# Fitting a minibinder to the helical face of a DUF2383 protein

The site on this DUF2383 domain-containing protein from Clostridia posed a problem of mixed chemistry. Its helices displayed aromatic rings and small side chains among acidic groups, so a binder had to cover nonpolar surface while accommodating nearby charges.

Target sequence: MEEKNLKILKEIHKGTVMGMNSISFVAEKLDDNELKDNLSFQYTQYGQVMDRVNKLYENYGEIPEEKNIMNKVMGWTGVQMNTINDKSPSKIAEIMIEGTTMGIIEGRKLINHEADQASKDVRDLLNNFVTFQENNVEQLKKFL

Starting binder, a 90-residue minibinder: NEEEEEEEDLKELKRLYKAFKKAKKKVDELPEEIEKRGRSAKRQKIVLDYVESDIEEAFENMGKDKRALRFVKQLLKRARVLLILLGALQ

The predicted pose of the binder on its target:
Amino acid sequence: MEEKNLKILKEIHKGTVMGMNSISFVAEKLDDNELKDNLSFQYTQYGQVMDRVNKLYENYGEIPEEKNIMNKVMGWTGVQMNTINDKSPSKIAEIMIEGTTMGIIEGRKLINHEADQASKDVRDLLNNFVTFQENNVEQLKKFL
Amino acid sequence: NEEEEEEEDLKELKRLYKAFKKAKKKVDELPEEIEKRGRSAKRQKIVLDYVESDIEEAFENMGKDKRALRFVKQLLKRARVLLILLGALQ
Repeated sequence: MEEKNLKILKEIHKGTVMGMNSISFVAEKLDDNELKDNLSFQYTQYGQVMDRVNKLYENYGEIPEEKNIMNKVMGWTGVQMNTINDKSPSKIAEIMIEGTTMGIIEGRKLINHEADQASKDVRDLLNNFVTFQENNVEQLKKFL
Repeated sequence: NEEEEEEEDLKELKRLYKAFKKAKKKVDELPEEIEKRGRSAKRQKIVLDYVESDIEEAFENMGKDKRALRFVKQLLKRARVLLILLGALQ
């Protein structure tokens, strides 16, 4: 049970860092205030997940350093943004949707195959993490 | 080594803090622009005010705790992204 909890927390942590890095990278290239406000809301959601993950790590005696996770996670969004010329809100939304969907898929796999072996607090966080990303994809579609 | 790492961390922290304070002052001086931008910007301003309060408290109390220093650096980096999205920083 503790090993399953830690595995799920590490995956949520990795996905959260990827999401926050993607938004940070896009923020410097974006001029549209409406999309900036949307991404700001998403960034706050990811920040809340990060805080909850760190709190739950205290229960399992492991606190990964953010530097190590950041160094290993390049972010699919960052790579795509460096290789495109089109920085319109529509293209940025498209790239963000693609990256967010990757996180949803990984999170849904955990829900379907591993979450029933985890504690309630970890399951609740995992469900929340997947659900808000699904909602964020729906909001981002409005910019396509 | 640890001593060199601590000196570099402290230098970066002071730089981040100074940049944060400068940008936050711009936000605080232009409440009408936040109001015109709408409810989402007002909500993010409130979040930023809470983050500022946490940063100030942690900064005052961090001097003997290396993990506290890393935590404050994380808060400052988060605040930077929110400030960019609010248009108060490059």

All structures and effects on binding were computed, and none was tested experimentally. Each mutant was built on the best design so far, the incumbent, and compared with it.

## Where the second and third helices met the target

The first mutant combined R to W at position 43, V to Y at 47, R to I at 78 and L to Q at 85. On the target, the old residues had respectively grazed F41, touched T44, paired with D51 while resting on M20, Y43 and G47, and covered A27, K36 and S40. Predicted binding was impaired. No reliable pose emerged, and no single substitution could be blamed.

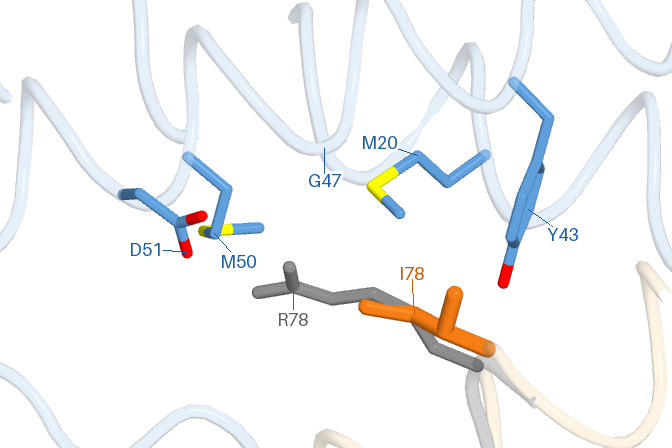
R to I at 78, overlaid on the earlier pose near target M20, Y43 and D51, with the old side chain gray, the new one orange and target residues blue. These views use one predicted model apiece and draw its polar contacts as dashes; the text counts only contacts that most of the models share.

Next came Q to R at position 44 and I to V at 84. The glutamine had hydrogen-bonded to target S40 and T44, and the isoleucine had rested on target A27. The modelled association was weaker than the incumbent's. With the binder's placement uncertain, contacts offered no explanation.

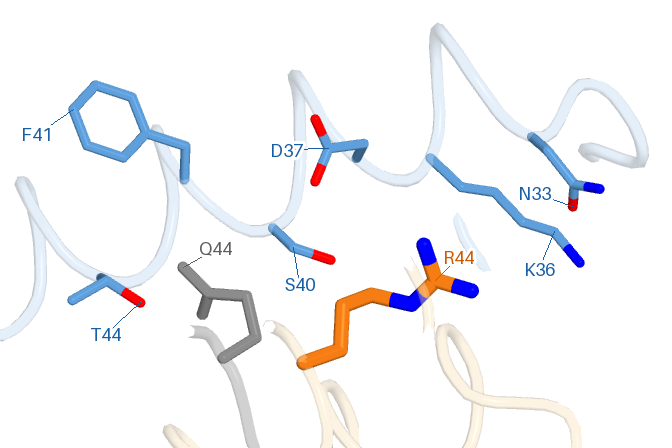
Q to R at 44, near target D37, S40 and T44.

S to A at position 40 altered a residue lying against target D37. Predicted affinity improved, and this mutant became the incumbent. Alanine kept the same contact, so the benefit may have come from its greater preference for helices.

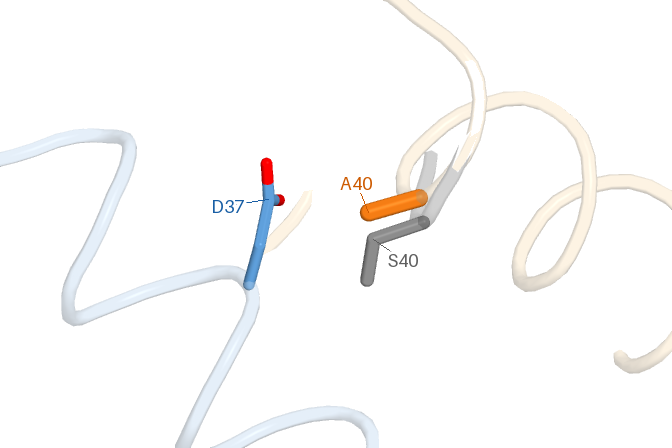
S to A at 40, beside target D37.

R to K at position 43 shortened a side chain now resting on target F41. If adopted, it was expected to hold the target more weakly. Lysine made no lasting contact, and binder V47 lost target T44. Positive charge alone apparently could not maintain contact with the ring.

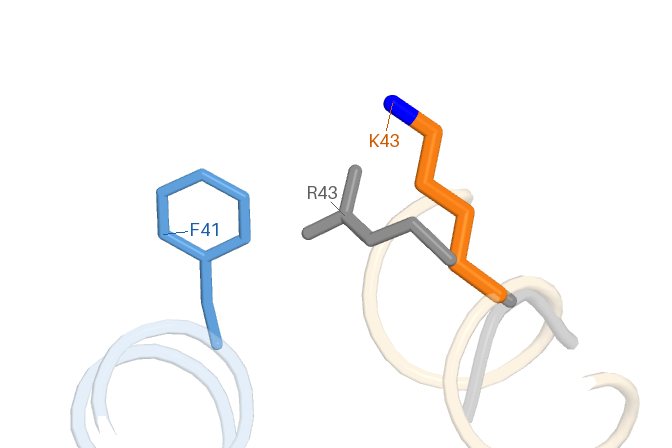
R to K at 43, beside target F41.

V to A at position 47 and R to N at 78 replaced residues touching target T44 and target Y43, G47 and D51, respectively. This mutant fell far short of the incumbent in the predictions. It could not be placed reliably, perhaps because both helices gave up contact surface at once.

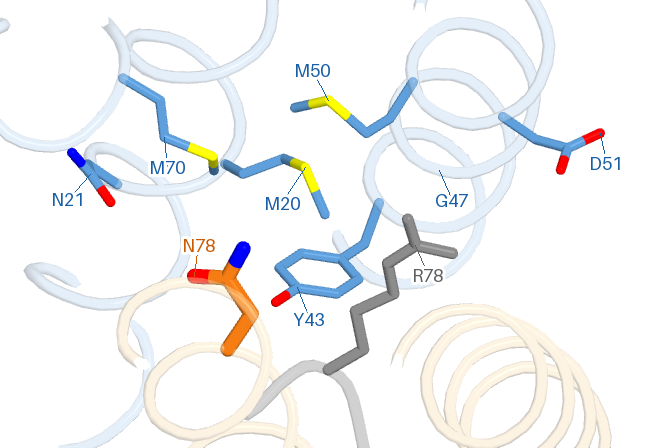
R to N at 78, near target Y43, G47 and D51.

## The second helix and its surroundings

The next mutant carried E to K at position 7, I to E at 46, E to I at 52 and N to A at 61, none previously in steady contact with the target. Predicted binding improved, and all were carried forward. The pose shifted, and of these residues only E46 reached the target, at F41. Binder Q44 gained a hydrogen bond to target D37 and binder V47 met target S40, while binder R37 and A40 lost their contacts. The new seating may have helped, though credit belonged to the set.

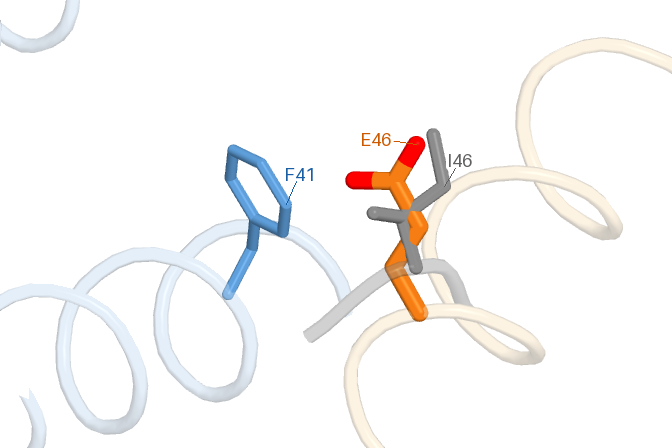
I to E at 46 beside target F41, with the old binder overlaid on the new pose.

V to G at position 51, M to I at 62 and L to I at 76 also changed residues without lasting target contacts. The computed association was stronger, making this the incumbent. The new residues stayed off the interface, but binder Y50 gained target G47 and binder Q74 hydrogen-bonded to target E66, while minor contacts lapsed elsewhere. An indirect adjustment of the helices seemed plausible.

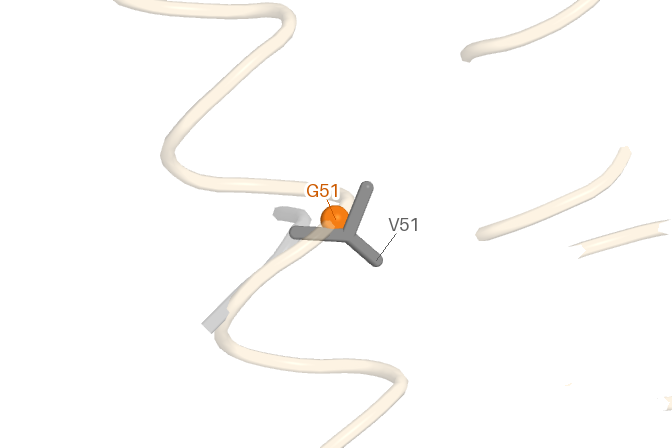
V to G at 51, with no target residue close enough to draw.

Y to H at position 50 replaced a ring that lay on target T44, G47 and Q48 and hydrogen-bonded to D51 and the target backbone. Predicted affinity was essentially unchanged, and tyrosine stayed. Histidine retained target T44 and Q48, hydrogen-bonding to the latter, which suggested that a smaller polar ring could suffice.

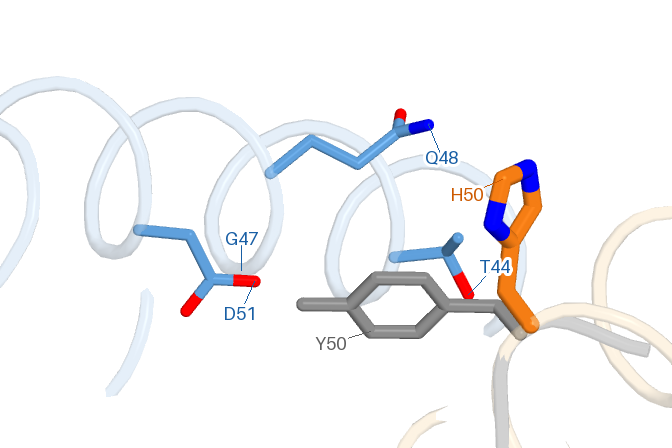
Y to H at 50, near target T44, G47, Q48 and D51.

## Around target F41, Y43 and S24

V to Y at position 81 enlarged a residue seated on target S24 and Y43. The target was expected to be held far more weakly. Tyrosine added target A27, but binder Y50 lost its hydrogen bonds to the target backbone. The bulky ring probably disturbed the fit further along the interface.

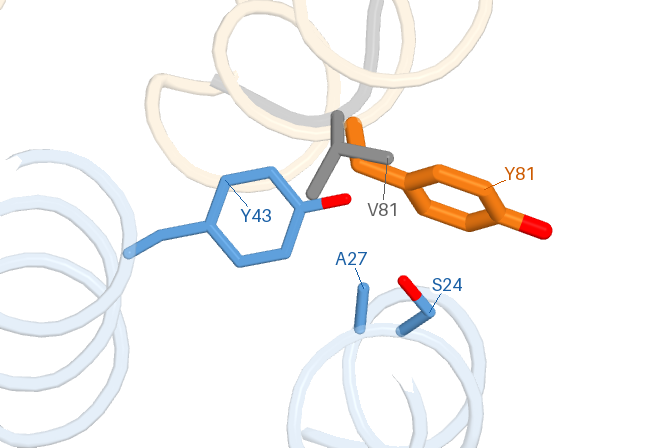
V to Y at 81, near target S24, A27 and Y43.

V to M at position 47 came with D to Y at 54. Valine had touched target S40 and F41, while aspartate sat near the like charge of target D51. The pair greatly underperformed the incumbent in the models. Methionine added target T44 and tyrosine merely brushed it, while binder Q44 lost its hydrogen bond to target D37 and binder Y50 left target G47. Added bulk may have outweighed any relief of repulsion.

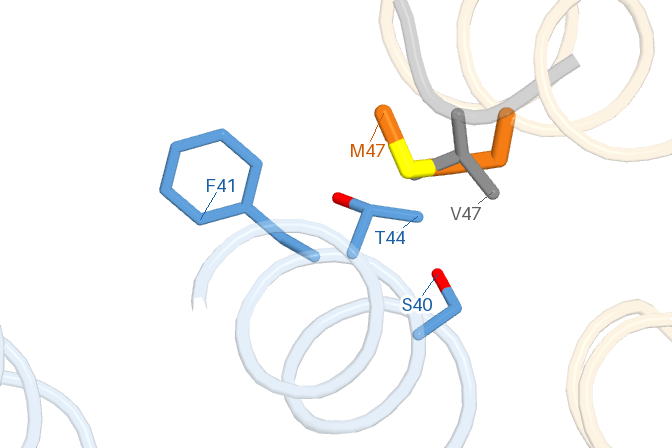
V to M at 47, near target S40, F41 and T44.

R to E at position 43 reversed the charge of a residue on target F41. Predicted binding was about unchanged, and arginine remained. Glutamate still touched the ring, although binder Q44 lost its hydrogen bond to target D37. Together with the earlier lysine result, this suggested that contact mattered more here than charge.

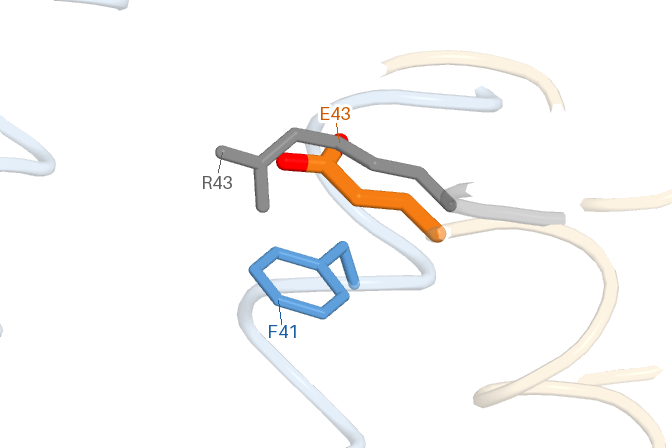
R to E at 43, beside target F41.

K to Y at position 77 and L to N at 86 replaced a lysine skimming target N21, S24 and Y43 and a leucine on target S40. The modelled association was weaker than the incumbent's. The new residues hydrogen-bonded to target S24 and S40, respectively, but binder Q44, Y50 and Q74 each lost a hydrogen bond. The new polar contacts apparently did not repay those losses.

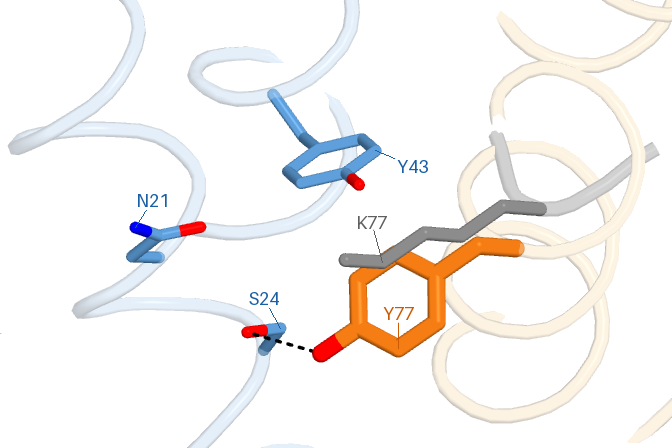
K to Y at 77, near target N21, S24 and Y43.

## Target D51 and the interface margins

R to E at position 78 was paired with I to V at 84. Arginine had touched target M20 and Y43 and formed a salt bridge with D51, while isoleucine lay on target A27 and E28. Predicted affinity was reduced. Both positions kept their packing, but the salt bridge vanished, as did hydrogen bonds from binder Y50 and Q74. Another acid near target D51 was a likely liability.

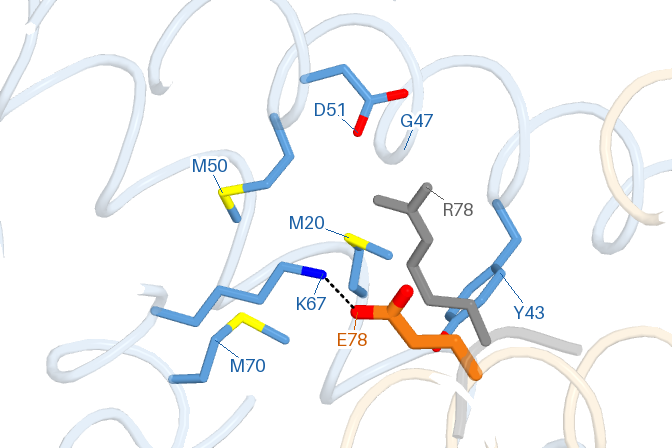
R to E at 78, near target M20, Y43 and D51.

D to K at position 54 and R to K at 78 changed both the acid near target D51 and the arginine paired with it. The target was expected to be held more tightly, and this mutant became the incumbent. Binder K54 took over the salt bridge, while K78 stayed on target M20 and Y43. Turning repulsion into attraction probably helped, despite lost hydrogen bonds from binder Y50 and Q74, although neither substitution was tested alone.

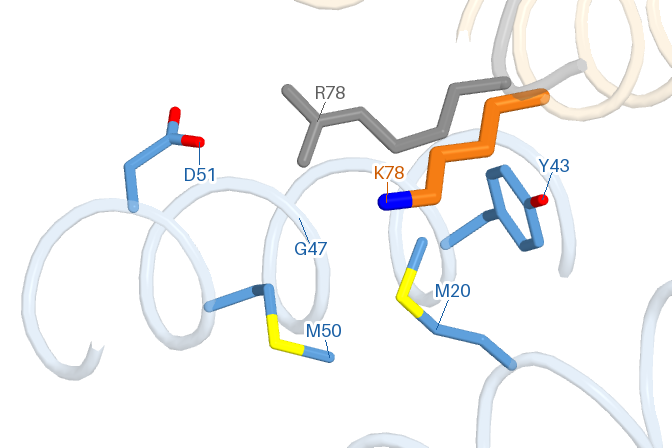
R to K at 78, near target M20, Y43 and D51.

The next mutant combined N to S at position 1, L to N at 30, L to R at 69 and Q to E at 74. Only the glutamine had touched the target, faintly, at E66. The mutant roughly matched the incumbent in the predictions and was set aside. Binder E74 met target K67 while binder Q44 lost its hydrogen bond to target D37, possibly an even trade.

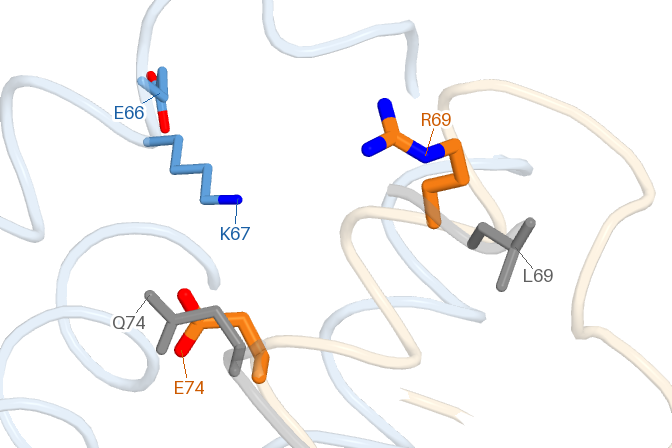
Q to E at 74 and L to R at 69, with target E66 and K67.

R to G at position 43 and K to A at 54 removed side chains engaging target F41 and D51. Predicted binding was severely impaired. Both contacts disappeared and binder L86 left target S40, although binder K78 picked up the salt bridge. That pairing seemingly could not offset the lost packing, and glycine may also have loosened the helix.

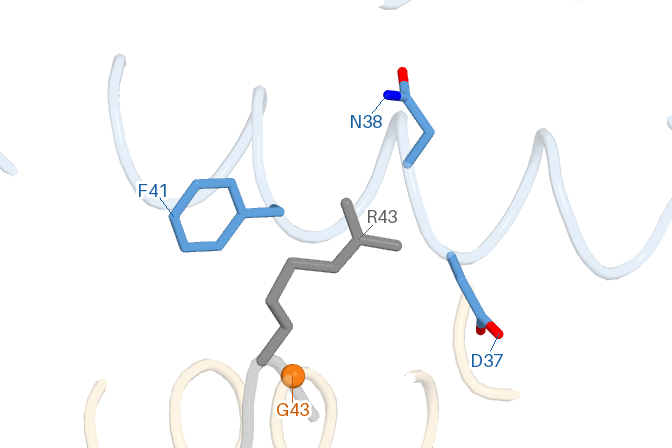
R to G at 43, near target D37, N38 and F41.

I to T at position 84 altered the residue on target A27 and E28. The computed association was about as strong as the incumbent's, and isoleucine stayed. Threonine kept only target A27, suggesting that contact with E28 contributed little.

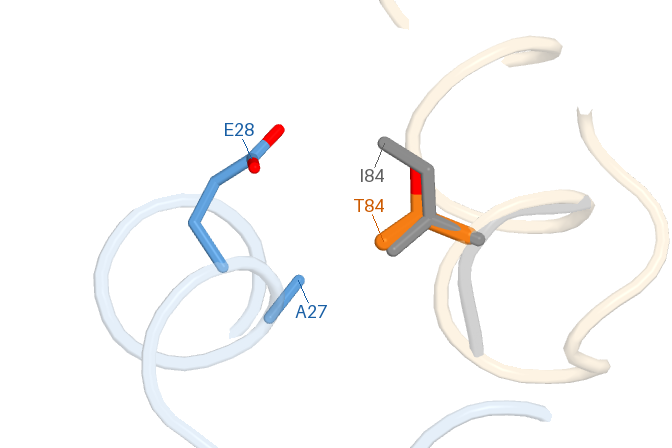
I to T at 84, beside target A27 and E28.

E to I at position 46, Q to E at 74 and K to R at 78 changed residues that respectively touched target F41, grazed E66, and lay on M20 and Y43. Predicted affinity barely changed, so the incumbent stood. Isoleucine kept target F41, glutamate made no lasting contact, and arginine added target M50 and a salt bridge to D51. With binder K54 already paired there, another cation may have been redundant.

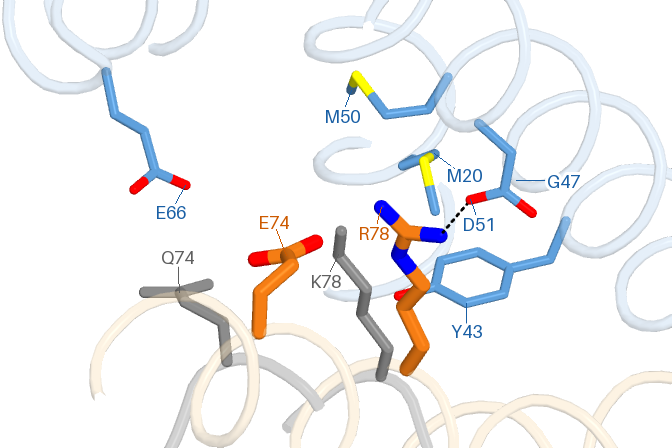
K to R at 78 and Q to E at 74, with target M20, Y43, D51 and E66.

K to Y at position 54 and L to Y at 85 replaced the partner of target D51 and a leucine nestled among target A27, K36, L39 and S40. A far weaker hold was predicted. No dependable pose emerged, and the lost charge pair, crowding at 85, or both could have been responsible.

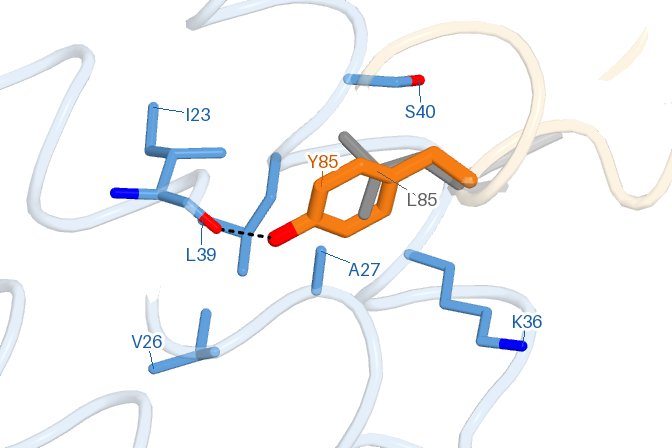
L to Y at 85, near target A27, K36, L39 and S40.

## The interface as a whole

The best design was the mutant that introduced lysines at 54 and 78. It had a confidently modelled interface and was predicted to bind far better than the starting design.

Final sequence: NEEEEEKEDLKELKRLYKAFKKAKKKVDELPEEIEKRGRAAKRQKEVLDYGISKIEEAFEAIGKDKRALRFVKQLIKKARVLLILLGALQ

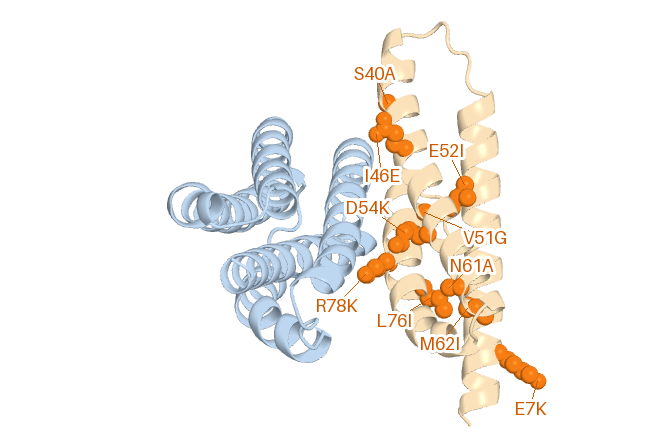
The final complex, with the target pale blue, the binder pale orange and side chains that differ from the start as orange spheres.

On the binder's second helix, the predictions favored a cation at 54 facing target D51, a polar ring at 50 over target T44 and Q48, and arginine or glutamate at 43 against target F41. Binder V47 and residue 46, either glutamate or isoleucine, also covered that ring, while binder Q44 hydrogen-bonded to target D37.

On the third helix, they favored lysine or arginine at 78 across target M20 and Y43. Aliphatic binder residues V81, L82, L85 and L86 covered the surface from target S24 and Y43 to L39 and S40, while position 84 accepted isoleucine or threonine.

The clearest things to avoid were tyrosine at 81 and lysine at 43, each tested alone. Evidence from combined substitutions also argued against acids near target D51, stripping the side chains at 43 and 54, and replacing V47 or L85. Overall, the models favored compact packing with a complementary charge at target D51, and additional contacts helped little when they displaced existing ones.